# Fitting an antibody to a charged helical surface

How can a binder hold a surface where acidic, basic and greasy side chains lie close together? Burying the greasy ones is favorable, but each charge stripped of water needs a partner at the right distance. That is the problem at this largely helical site on 8054_t:CDS:1, a protein from Ambispora.

Target: MTVHTILLIQKTNSRSTRTWFDYSTVALATEAIIAMHEARLTEQYPNLSHINYSVDQLLSFIDEHQEFHALVYDQNLKAYMPRDRNWVKEKVVGHLRRNLQQQNSMELDQPTKEKL

The starting binder is an antibody Fv: VH: EVKLHQSGAELVNPGASVKISCKAPGYDFDFGFAEWVKQRPGHGLEWIGEIDQDEQETNYNEKFKDKATFTADTSSNTAYMQLSSLTSDDSAVYYCAKDSYQYWGQGTTVTVSS VL: DIELTQSPSSMYASLGERVTITCKASQDVGFFVNWFQQKPGKSPKTLIYHAKYLNDGVPSRFSGSGSGQDYSLIISSLEFEDMGIYYCLQYALPPQTFGGGTKLELK

A model of the two together, with the target as the first chain:
Amino acid sequence: MTVHTILLIQKTNSRSTRTWFDYSTVALATEAIIAMHEARLTEQYPNLSHINYSVDQLLSFIDEHQEFHALVYDQNLKAYMPRDRNWVKEKVVGHLRRNLQQQNSMELDQPTKEKL
Amino acid sequence: EVKLHQSGAELVNPGASVKISCKAPGYDFDFGFAEWVKQRPGHGLEWIGEIDQDEQETNYNEKFKDKATFTADTSSNTAYMQLSSLTSDDSAVYYCAKDSYQYWGQGTTVTVSS
Amino acid sequence: DIELTQSPSSMYASLGERVTITCKASQDVGFFVNWFQQKPGKSPKTLIYHAKYLNDGVPSRFSGSGSGQDYSLIISSLEFEDMGIYYCLQYALPPQTFGGGTKLELK
């Protein structure tokens, strides 16, 4: 089911750092959050060919923001439901768990993909 | 301390079904994953499965896929587990938990008469 | 299925003592480990989630550490209310599984 998702982010305590993004699904919003973290790491370490990070570092990235929450469309209510920072973190965790599960079920015969 | 509220104890006949509810308190409680766990007296804990309430995705422990059915009502922030074709082996305390087990319910005791 | 082995299965400790309980997984579980306490006749109470995060309302004397296959719960200074059974659980790979428990008793 498509679930329109609006991310509401404020990086610092300054209201000028407020922004929003929208996505057609929760999964796409989750992937975008991961991409934001990776983009920041790339800016911090521009000379590395690739960057490894832990789940803990990704969760810390979310916690570094003054505001980080979402509005998620509920088709039955025809309204957007608020979702807090903990929901965002748990969706990211769930996404990473599913990636680990998929990787583990296929890992024996899958070549390691590397980006430089 | 925030606790999930589960429906009350059930005493049922073999072959019957029960539906256990699990409700998060208040409007501030967000949706995430709901987990269901079985604990028998003197035994360890067993994971029954989980539901992603926002995406309506379920994942069942293979042992329970023909026993348990999960649903959720996002408007009321309530998750449900239905147990079917009950036998004495289903007599246990059943817990719900949410958000990586950060919150647990108080437990629902199901007793299947012999 | 991922097997979780807790050590010790039971122990005695004195008030104020540092207590360490370990959990070894049969394979890498990637920080998807929780620690919870259960007292007789009560529901579980999660102390640590995602291996190291302190759950809301849990005293700061509790902490978690570890990675890969090896995880620990630490109570820095034991208090009387800390008596009970402690469990680890993994939620990385289905089926999610629980350790056998560690019964903590006052010396």
């Amino acid at each position: 089911m498509t679930v329109h998702t609006i991310l509401l982010i404020q990086k610092t305590n300054s209201r000028s750092t407020r922004t929003w993004f929208d996505y057609s699904t929760v999964a796409l919003a989750t992937e975008a959050i991961i991409a934001m973290h990776e983009a920041r790491l790339t800016e911090q370490y521009p000379n590395l060919s690739h960057i490894n990070y832990s789940v803990d570092q990704l969760l810390s990235f979310i916690d570094e923001h003054q505001e980080f929450h979402a509005l998620v469309y509920d088709q039955n209510l025809k309204a957007y439901m608020p979702r807090d920072r903990n929901w965002v973190k748990e969706k990211v965790v769930g996404h990473l768990r599913r990636n680990l599960q998929q990787q583990n079920s296929m890992e024996l015969d899958q070549p390691t993909k590397e980006k430089l | 301390e925030v606790k999930l509220h589960q429906s009350g104890a059930e005493l049922v006949n073999p072959g019957a079904s029960v539906k256990i509810s699990c409700k998060a308190p208040g409007y501030d409680f967000d949706f995430g994953f709901a987990e269901w766990v079985k604990q028998r007296p003197g035994h360890g804990l067993e994971w029954i499965g989980e539901i992603d309430q926002d995406e309506q995705e379920t994942n069942y422990n293979e042992k329970f896929k023909d026993k348990a059915t999960f649903t959720a009502d996002t408007s009321s922030n309530t998750a449900y587990m239905q147990l079917s074709s009950l036998t004495s082996d289903d007599s246990a305390v059943y817990y719900c938990a949410k958000d990586s087990y950060q919150y647990w319910g108080q437990g629902t005791t199901v007793t299947v008469s012999s | 299925d991922i097997e979780l082995t807790q050590s010790p299965s039971s122990m005695y400790a004195s008030l104020g003592e540092r207590v360490t309980i370990t959990c070894k997984a049969s394979q890498d579980v990637g920080f998807f480990v929780n620690w919870f306490q259960q007292k007789p006749g009560k529901s579980p109470k999660t102390l640590i989630y995602h291996a190291k995060y302190l759950n809301d309302g849990v005293p700061s004397r509790f902490s978690g550490s570890g990675s890969g296959q090896d995880y620990s719960l630490i109570i820095s200074s034991l208090e009387f209310e800390d008596m009970g059974i402690y469990y680890c659980l993994q939620y990385a790979l289905p089926p999610q599984t629980f350790g056998g428990g560690t019964k903590l008793e006052l010396k």

Numbering runs sequentially along each chain, without an antibody scheme. Binder residues are marked VH or VL, and all others belong to the target. Every structure and outcome here is computed, with nothing measured. Each step applies one or more swaps to the parent, the best design so far.

## Step 1

VH D54 in CDR-H2 forms salt bridges with R83 and K91, packs against K91 and W87, and hydrogen-bonds to W87. How would VH D54->E change the interaction?

It is predicted to weaken it greatly, leaving no reliable binding pose. The charge is unchanged, so the extra methylene probably carries the carboxylate out of register with its partners.

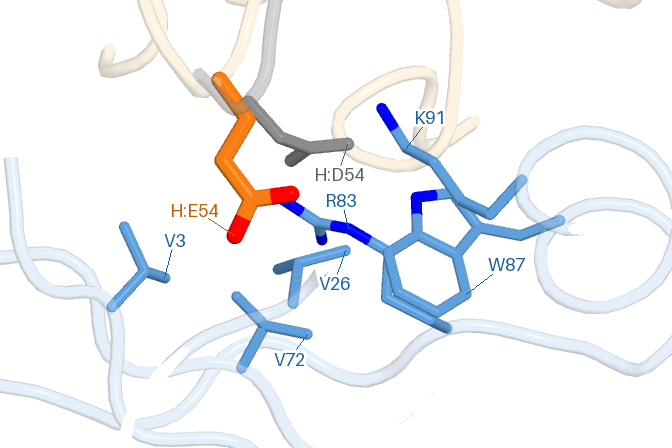
VH D54->E laid onto the parent's pose near R83, W87 and K91, with the old side chain gray, the new one orange and target residues blue. Throughout, dashed lines are the polar contacts of just the one model drawn; the description keeps to bonds found in a majority of the models.

## Step 2

VH F33 in CDR-H1 rests against G94. What outcome is expected from VH F33->Y?

Predicted binding is severely impaired, and the complex cannot be placed with confidence. Glycine lets a ring lie close to the helix, perhaps leaving little room for an added hydroxyl.

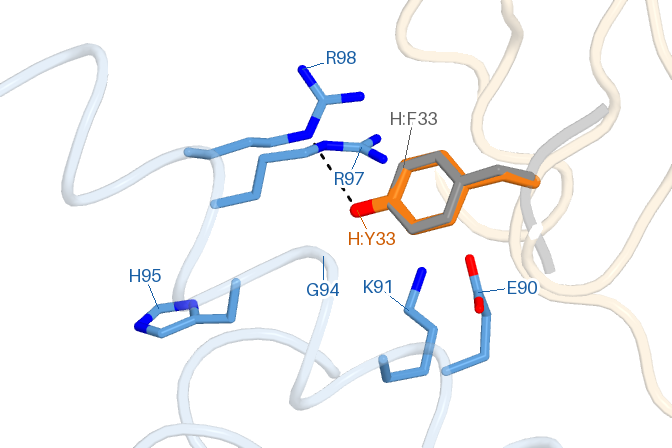
VH F33->Y near G94, R97 and R98.

## Step 3

VH D52 in CDR-H2 pairs with K91 and R98. Weaker or stronger with VH D52->N?

Much weaker in the prediction, with no dependable pose. Asparagine keeps the shape but drops the charge, suggesting that the starting design relies on an anion here.

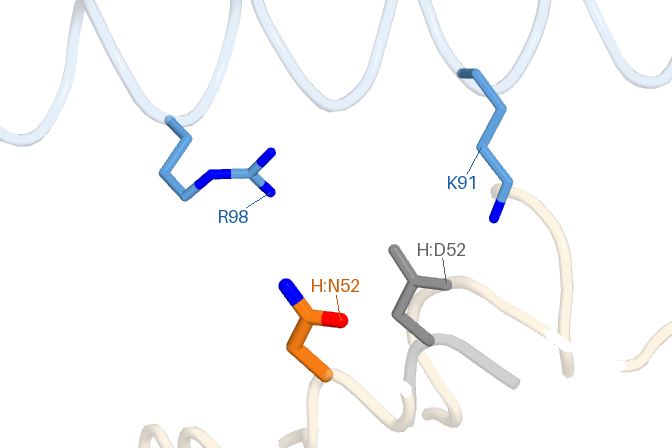
VH D52->N with K91 and R98.

## Step 4

VH Q102 in CDR-H3 hydrogen-bonds to E90. What would VH Q102->Y do to the interaction?

It would weaken it sharply, according to the prediction, and no convincing pose emerges. A rigid, bulky ring may be unable to reach E90 as the flexible amide does.

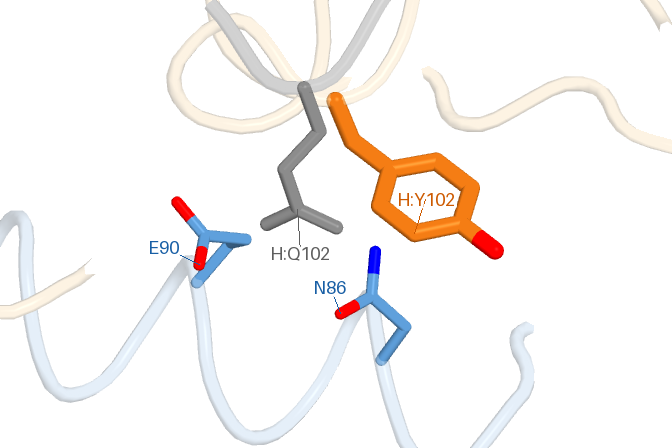
VH Q102->Y laid onto the parent's pose near N86 and E90.

## Step 5

In CDR-H1, VH D30 lies against R83 but close to the like charge of D84, while VH F31 makes a backbone hydrogen bond with W87. What should we expect from VH D30->N + VH F31->Y?

Predicted binding improves, and this design becomes the parent. VH N30 has no lasting target contact, while VH Y31 hydrogen-bonds to D74 and packs against R83. VL F31 gains contact with S54, and VH D54 loses its bridge to R83. Both relieved repulsion and the new hydroxyl could help, so neither swap can take the credit alone.

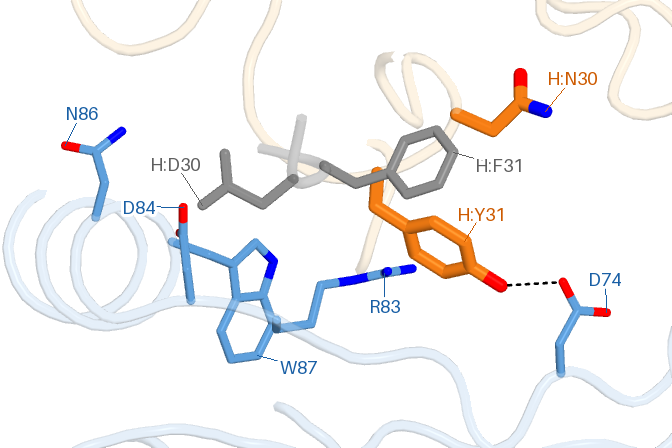
VH D30->N + VH F31->Y among D74, R83, D84 and W87.

## Step 6

VL Y53 in CDR-L2 hydrogen-bonds to D56 and leans on L59. Is the binder weaker or stronger with VL Y53->R?

Stronger, as modelled, and the swap is carried forward. VL R53 bridges to D56 and D63, hydrogen-bonds to the D56 backbone and still packs against L59. Matching this acidic patch apparently outweighs the nearby positive charge of K89. The pose also shifts: VL H50 gains V55, while VH F33 leaves G94 and VH D52 releases K91.

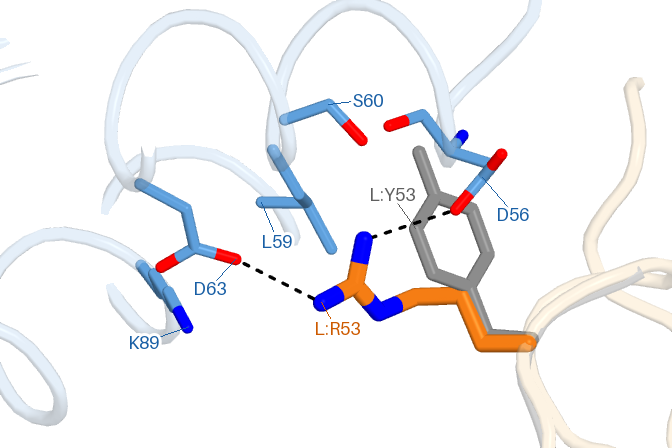
VL Y53->R near D56, L59, D63 and K89, with the old binder laid onto the new pose.

## Step 7

VL A92 in CDR-L3 hydrogen-bonds to Q101 through its backbone. How would VL A92->L affect the interaction?

It is predicted to weaken it. The leucine keeps that bond and reaches L100 and L108, but the pose moves, breaking the salt bridges from VH E55 to K91 and VH E57 to R98. The added bulk may cost more across the interface than it earns locally.

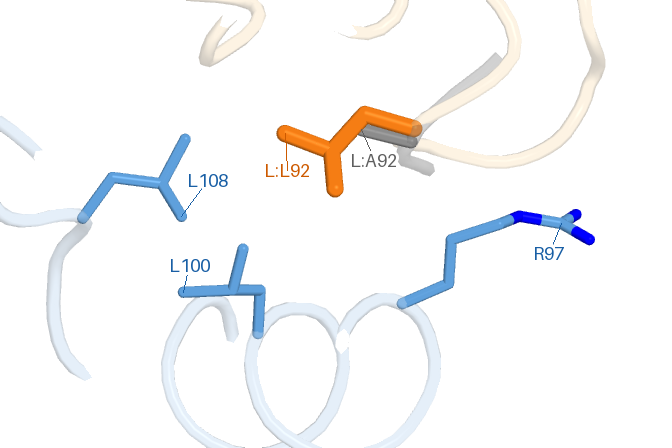
VL A92->L beside R97, L100 and L108.

## Step 8

VH F29 in CDR-H1 has no consistent contact with the target. What is the expected result of VH F29->S?

Binding is likely impaired relative to the parent, by the prediction. The serine makes no steady contact either, so direct contacts do not explain the loss. Phenylalanine here often supports the loop from within the antibody, which may be its role.

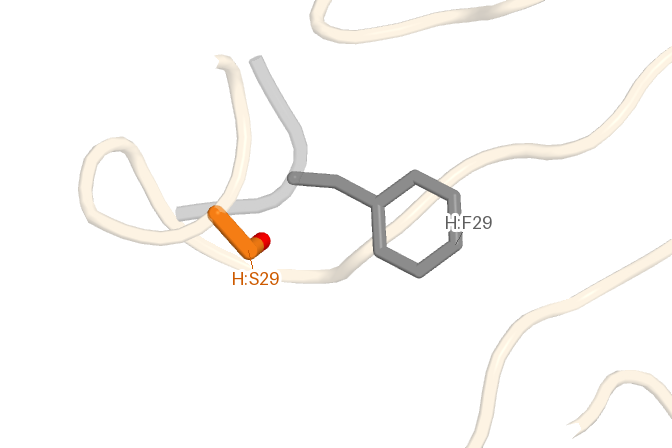
VH F29->S, with no target residue close enough to be drawn.

## Step 9

In the current parent, VH F33 only grazes R97. Weaker or stronger with VH F33->Y in this setting?

Weaker, in the model. The tyrosine packs against G94, and VH D52 regains K91, so the contacts offer no clear explanation. With step 2, the result suggests that a hydroxyl is poorly accommodated here in either design.

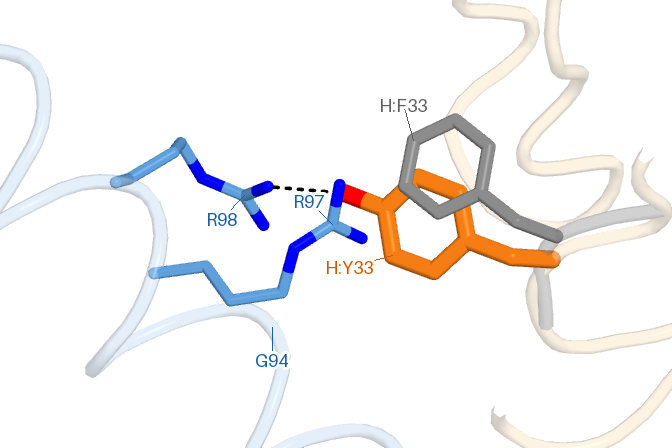
VH F33->Y near G94, R97 and R98.

## Step 10

VH E55 in CDR-H2 forms a salt bridge with K91. How would VH E55->N alter the interaction?

The computed interaction weakens. The shorter, neutral side chain holds no target residue steadily, and VH E57 also loses R98. This basic stretch seems to favor an acid long enough to reach it.

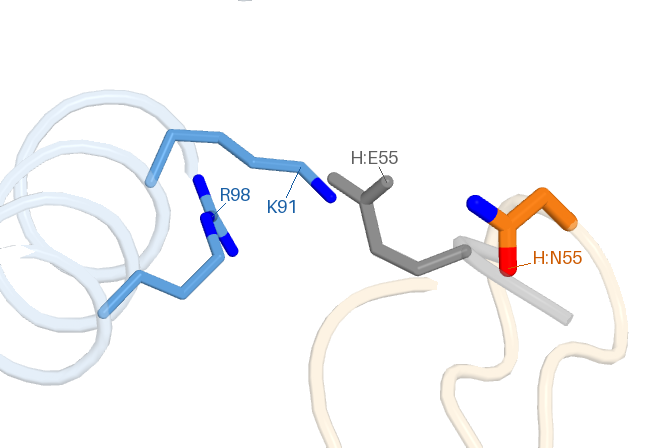
VH E55->N near K91 and R98.

## Step 11

VH S100 in CDR-H3 just brushes V93, and VL G30 in CDR-L1 lightly touches V55 and L100. What outcome is expected for VH S100->F + VL G30->N?

Predicted binding falls below the parent's. VH F100 packs against E90, V93 and R97, while VL N30 only skims Y53, V55 and L100. The added contacts do not explain the decline, and this pair alone cannot show which swap is responsible.

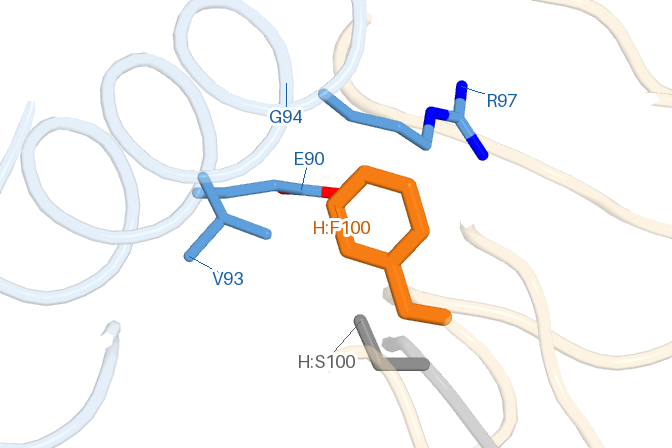
VH S100->F with E90, V93, G94 and R97.

## Step 12

VH E50 in CDR-H2 makes a salt bridge with R97. Does VH E50->D make the binder weaker or stronger?

Far weaker, the prediction says. Aspartate hardly reaches R97, and the bridge is gone. As in step 1, keeping the charge seems insufficient when the length changes.

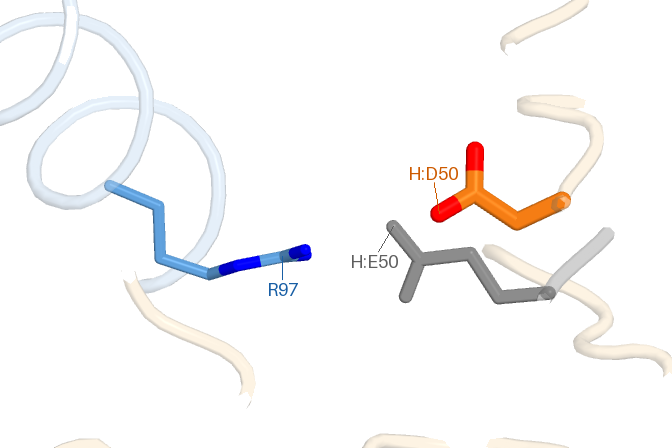
VH E50->D beside R97.

## Step 13

The parent still has VH S100, in slight contact with V93. How would VH S100->F alone change the interaction?

It is predicted to strengthen it, giving a new parent. The ring packs against V93 and E90, plausibly covering surface that serine leaves open, and VH D54 regains its hydrogen bond to W87. This points to VL G30->N as the liability in step 11, perhaps because that loop needs glycine's flexibility.

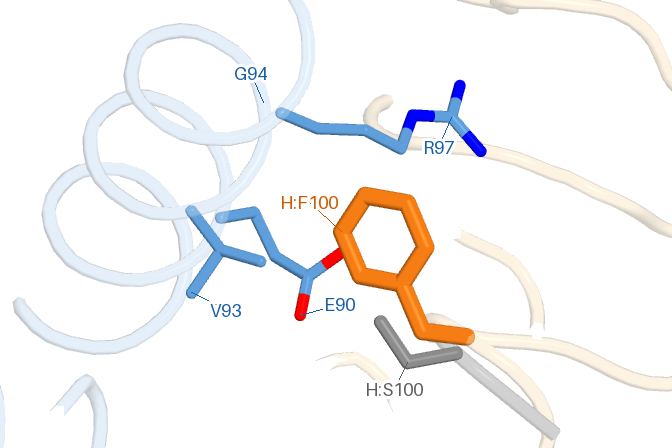
VH S100->F with E90, V93, G94 and R97.

## Step 14

VL F31 in CDR-L1 packs against S54 and V55. What is expected of VL F31->G?

Modelled binding is impaired. Glycine keeps no steady contact, and VL K52 and VL R53 stop packing against D56. The ring probably helps seat this edge of VL.

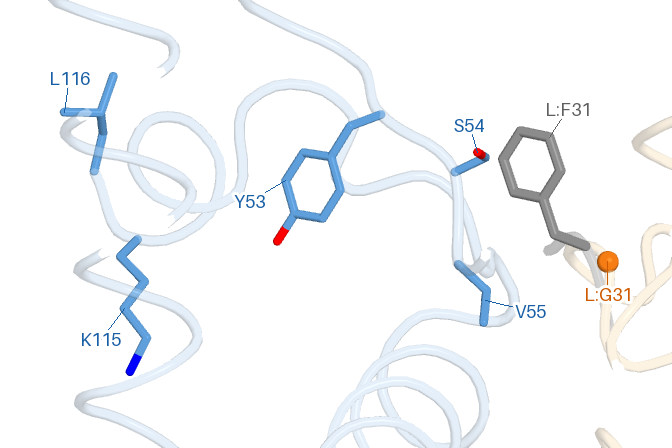
VL F31->G near Y53, S54 and V55.

## Step 15

With VL F31 still against S54 and V55, is the binder weaker or stronger after VL F31->Q?

Weaker, as computed. Glutamine only grazes those residues, and VL R53 again loses its packing against D56. A flexible polar side chain seems a poor substitute for a broad nonpolar face.

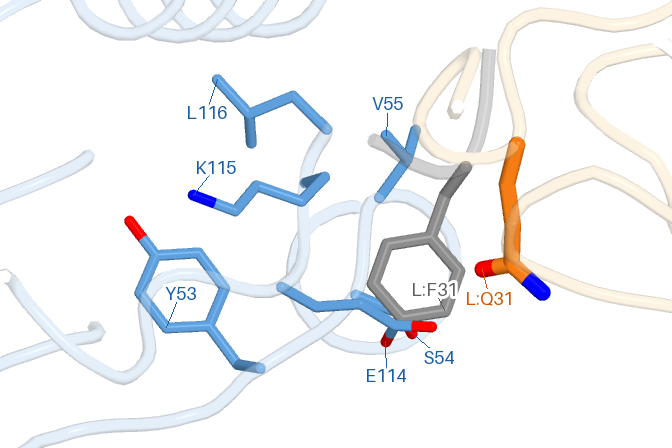
VL F31->Q near Y53, S54 and V55.

## Step 16

In CDR-H1, VH F29 makes no lasting target contact and VH G32 lightly touches E90. How would VH F29->S + VH G32->P change the interaction?

A large weakening is predicted. VH S29 stays out of contact, while VH P32 presses against W87 and K91, and VH D54 loses its bridge to K91. Proline may distort the loop, but the serine is already unfavorable in step 8, so the blame cannot be assigned to one swap.

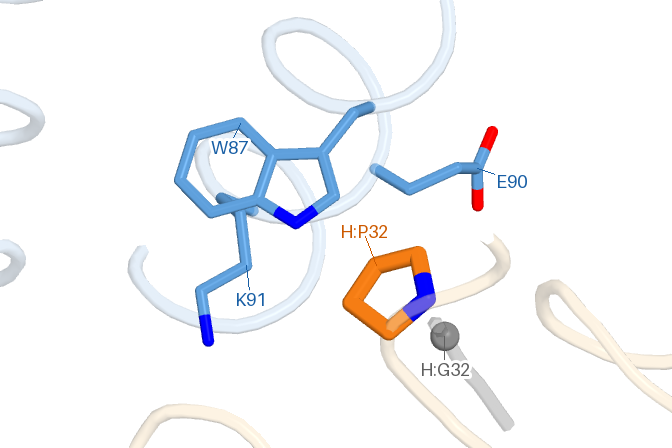
VH G32->P beside W87, E90 and K91.

## Step 17

VL G30 skims V55 and L100, and VL F31 packs against S54 and V55. What outcome should VL G30->N + VL F31->G give?

Predicted binding is worse than the parent's. VL N30 packs against L100, but VL G31 scarcely meets V55. Losing the ring is enough to cause a decline in step 14, and the asparagine does not rescue it.

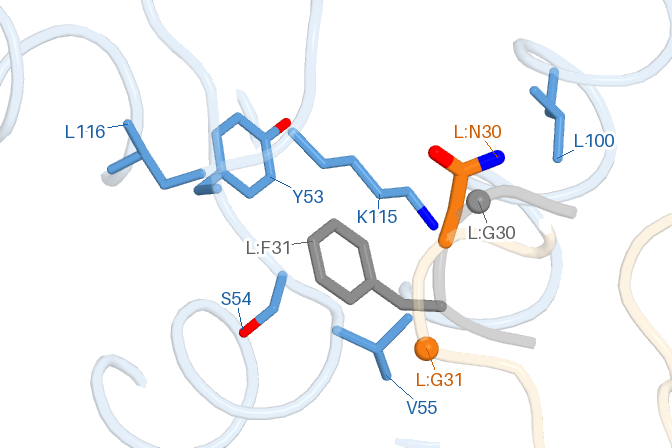
VL G30->N + VL F31->G near S54, V55 and L100.

## Step 18

VH E57 in CDR-H2 now makes only a glancing contact with R98. Weaker or stronger with VH E57->Q?

Neither: predicted binding is about the same, and the parent stays. Glutamine has no steady target contact, suggesting that this charge contributes little in the current pose.

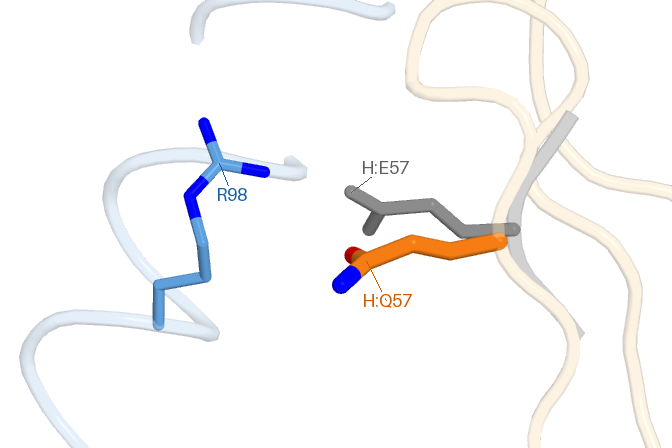
VH E57->Q near R98.

## What this target wants

The best design comes from step 13 and carries VH D30->N + VH F31->Y + VH S100->F + VL Y53->R. It has a confidently modelled interface and is predicted to bind far better than the starting design.

Final sequence: VH: EVKLHQSGAELVNPGASVKISCKAPGYDFNYGFAEWVKQRPGHGLEWIGEIDQDEQETNYNEKFKDKATFTADTSSNTAYMQLSSLTSDDSAVYYCAKDFYQYWGQGTTVTVSS VL: DIELTQSPSSMYASLGERVTITCKASQDVGFFVNWFQQKPGKSPKTLIYHAKRLNDGVPSRFSGSGSGQDYSLIISSLEFEDMGIYYCLQYALPPQTFGGGTKLELK

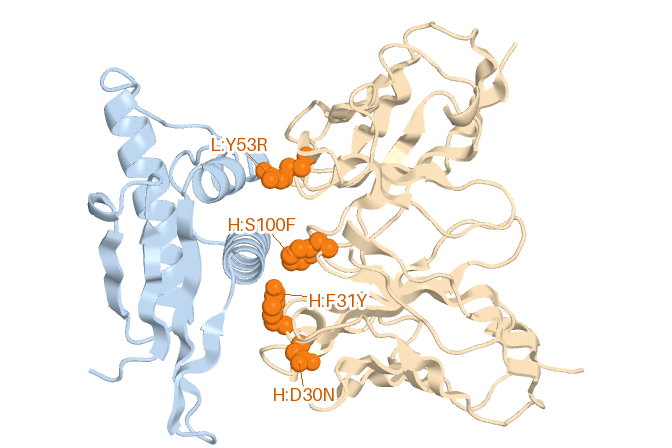
The final complex, with the target pale blue, the binder pale orange and side chains that differ from the start as orange spheres.

The predictions favor acids of specific lengths against the target's basic residues: VH E50 for R97, and VH D54 and VH E55 for K91, with VH D54 also hydrogen-bonding to W87. VH D52 matters in the starting design, although its bridge to K91 returns in many poorer variants and is no sign of improvement by itself. The acidic patch of D56 and D63 favors a long cation, VL R53.

Between and around these charges, the predictions favor rings. VH F100 covers V93 and E90, and VL F31 covers S54 and V55. VL F32, never varied, lies across V55, V93, L96, R97 and L100. VH Y31, introduced together with the neutral VH N30, ends up against W87 and hydrogen-bonded to D84 and N86.

The same predictions argue against resizing VH E50 or VH D54, neutralizing VH D52 or VH E55, and removing the rings of VH F29 or VL F31. They also disfavor tyrosine at VH 33 or VH 102, leucine at VL 92 and, less directly, asparagine at VL 30. Added contacts appear to help only when the rest of the interface can accommodate them.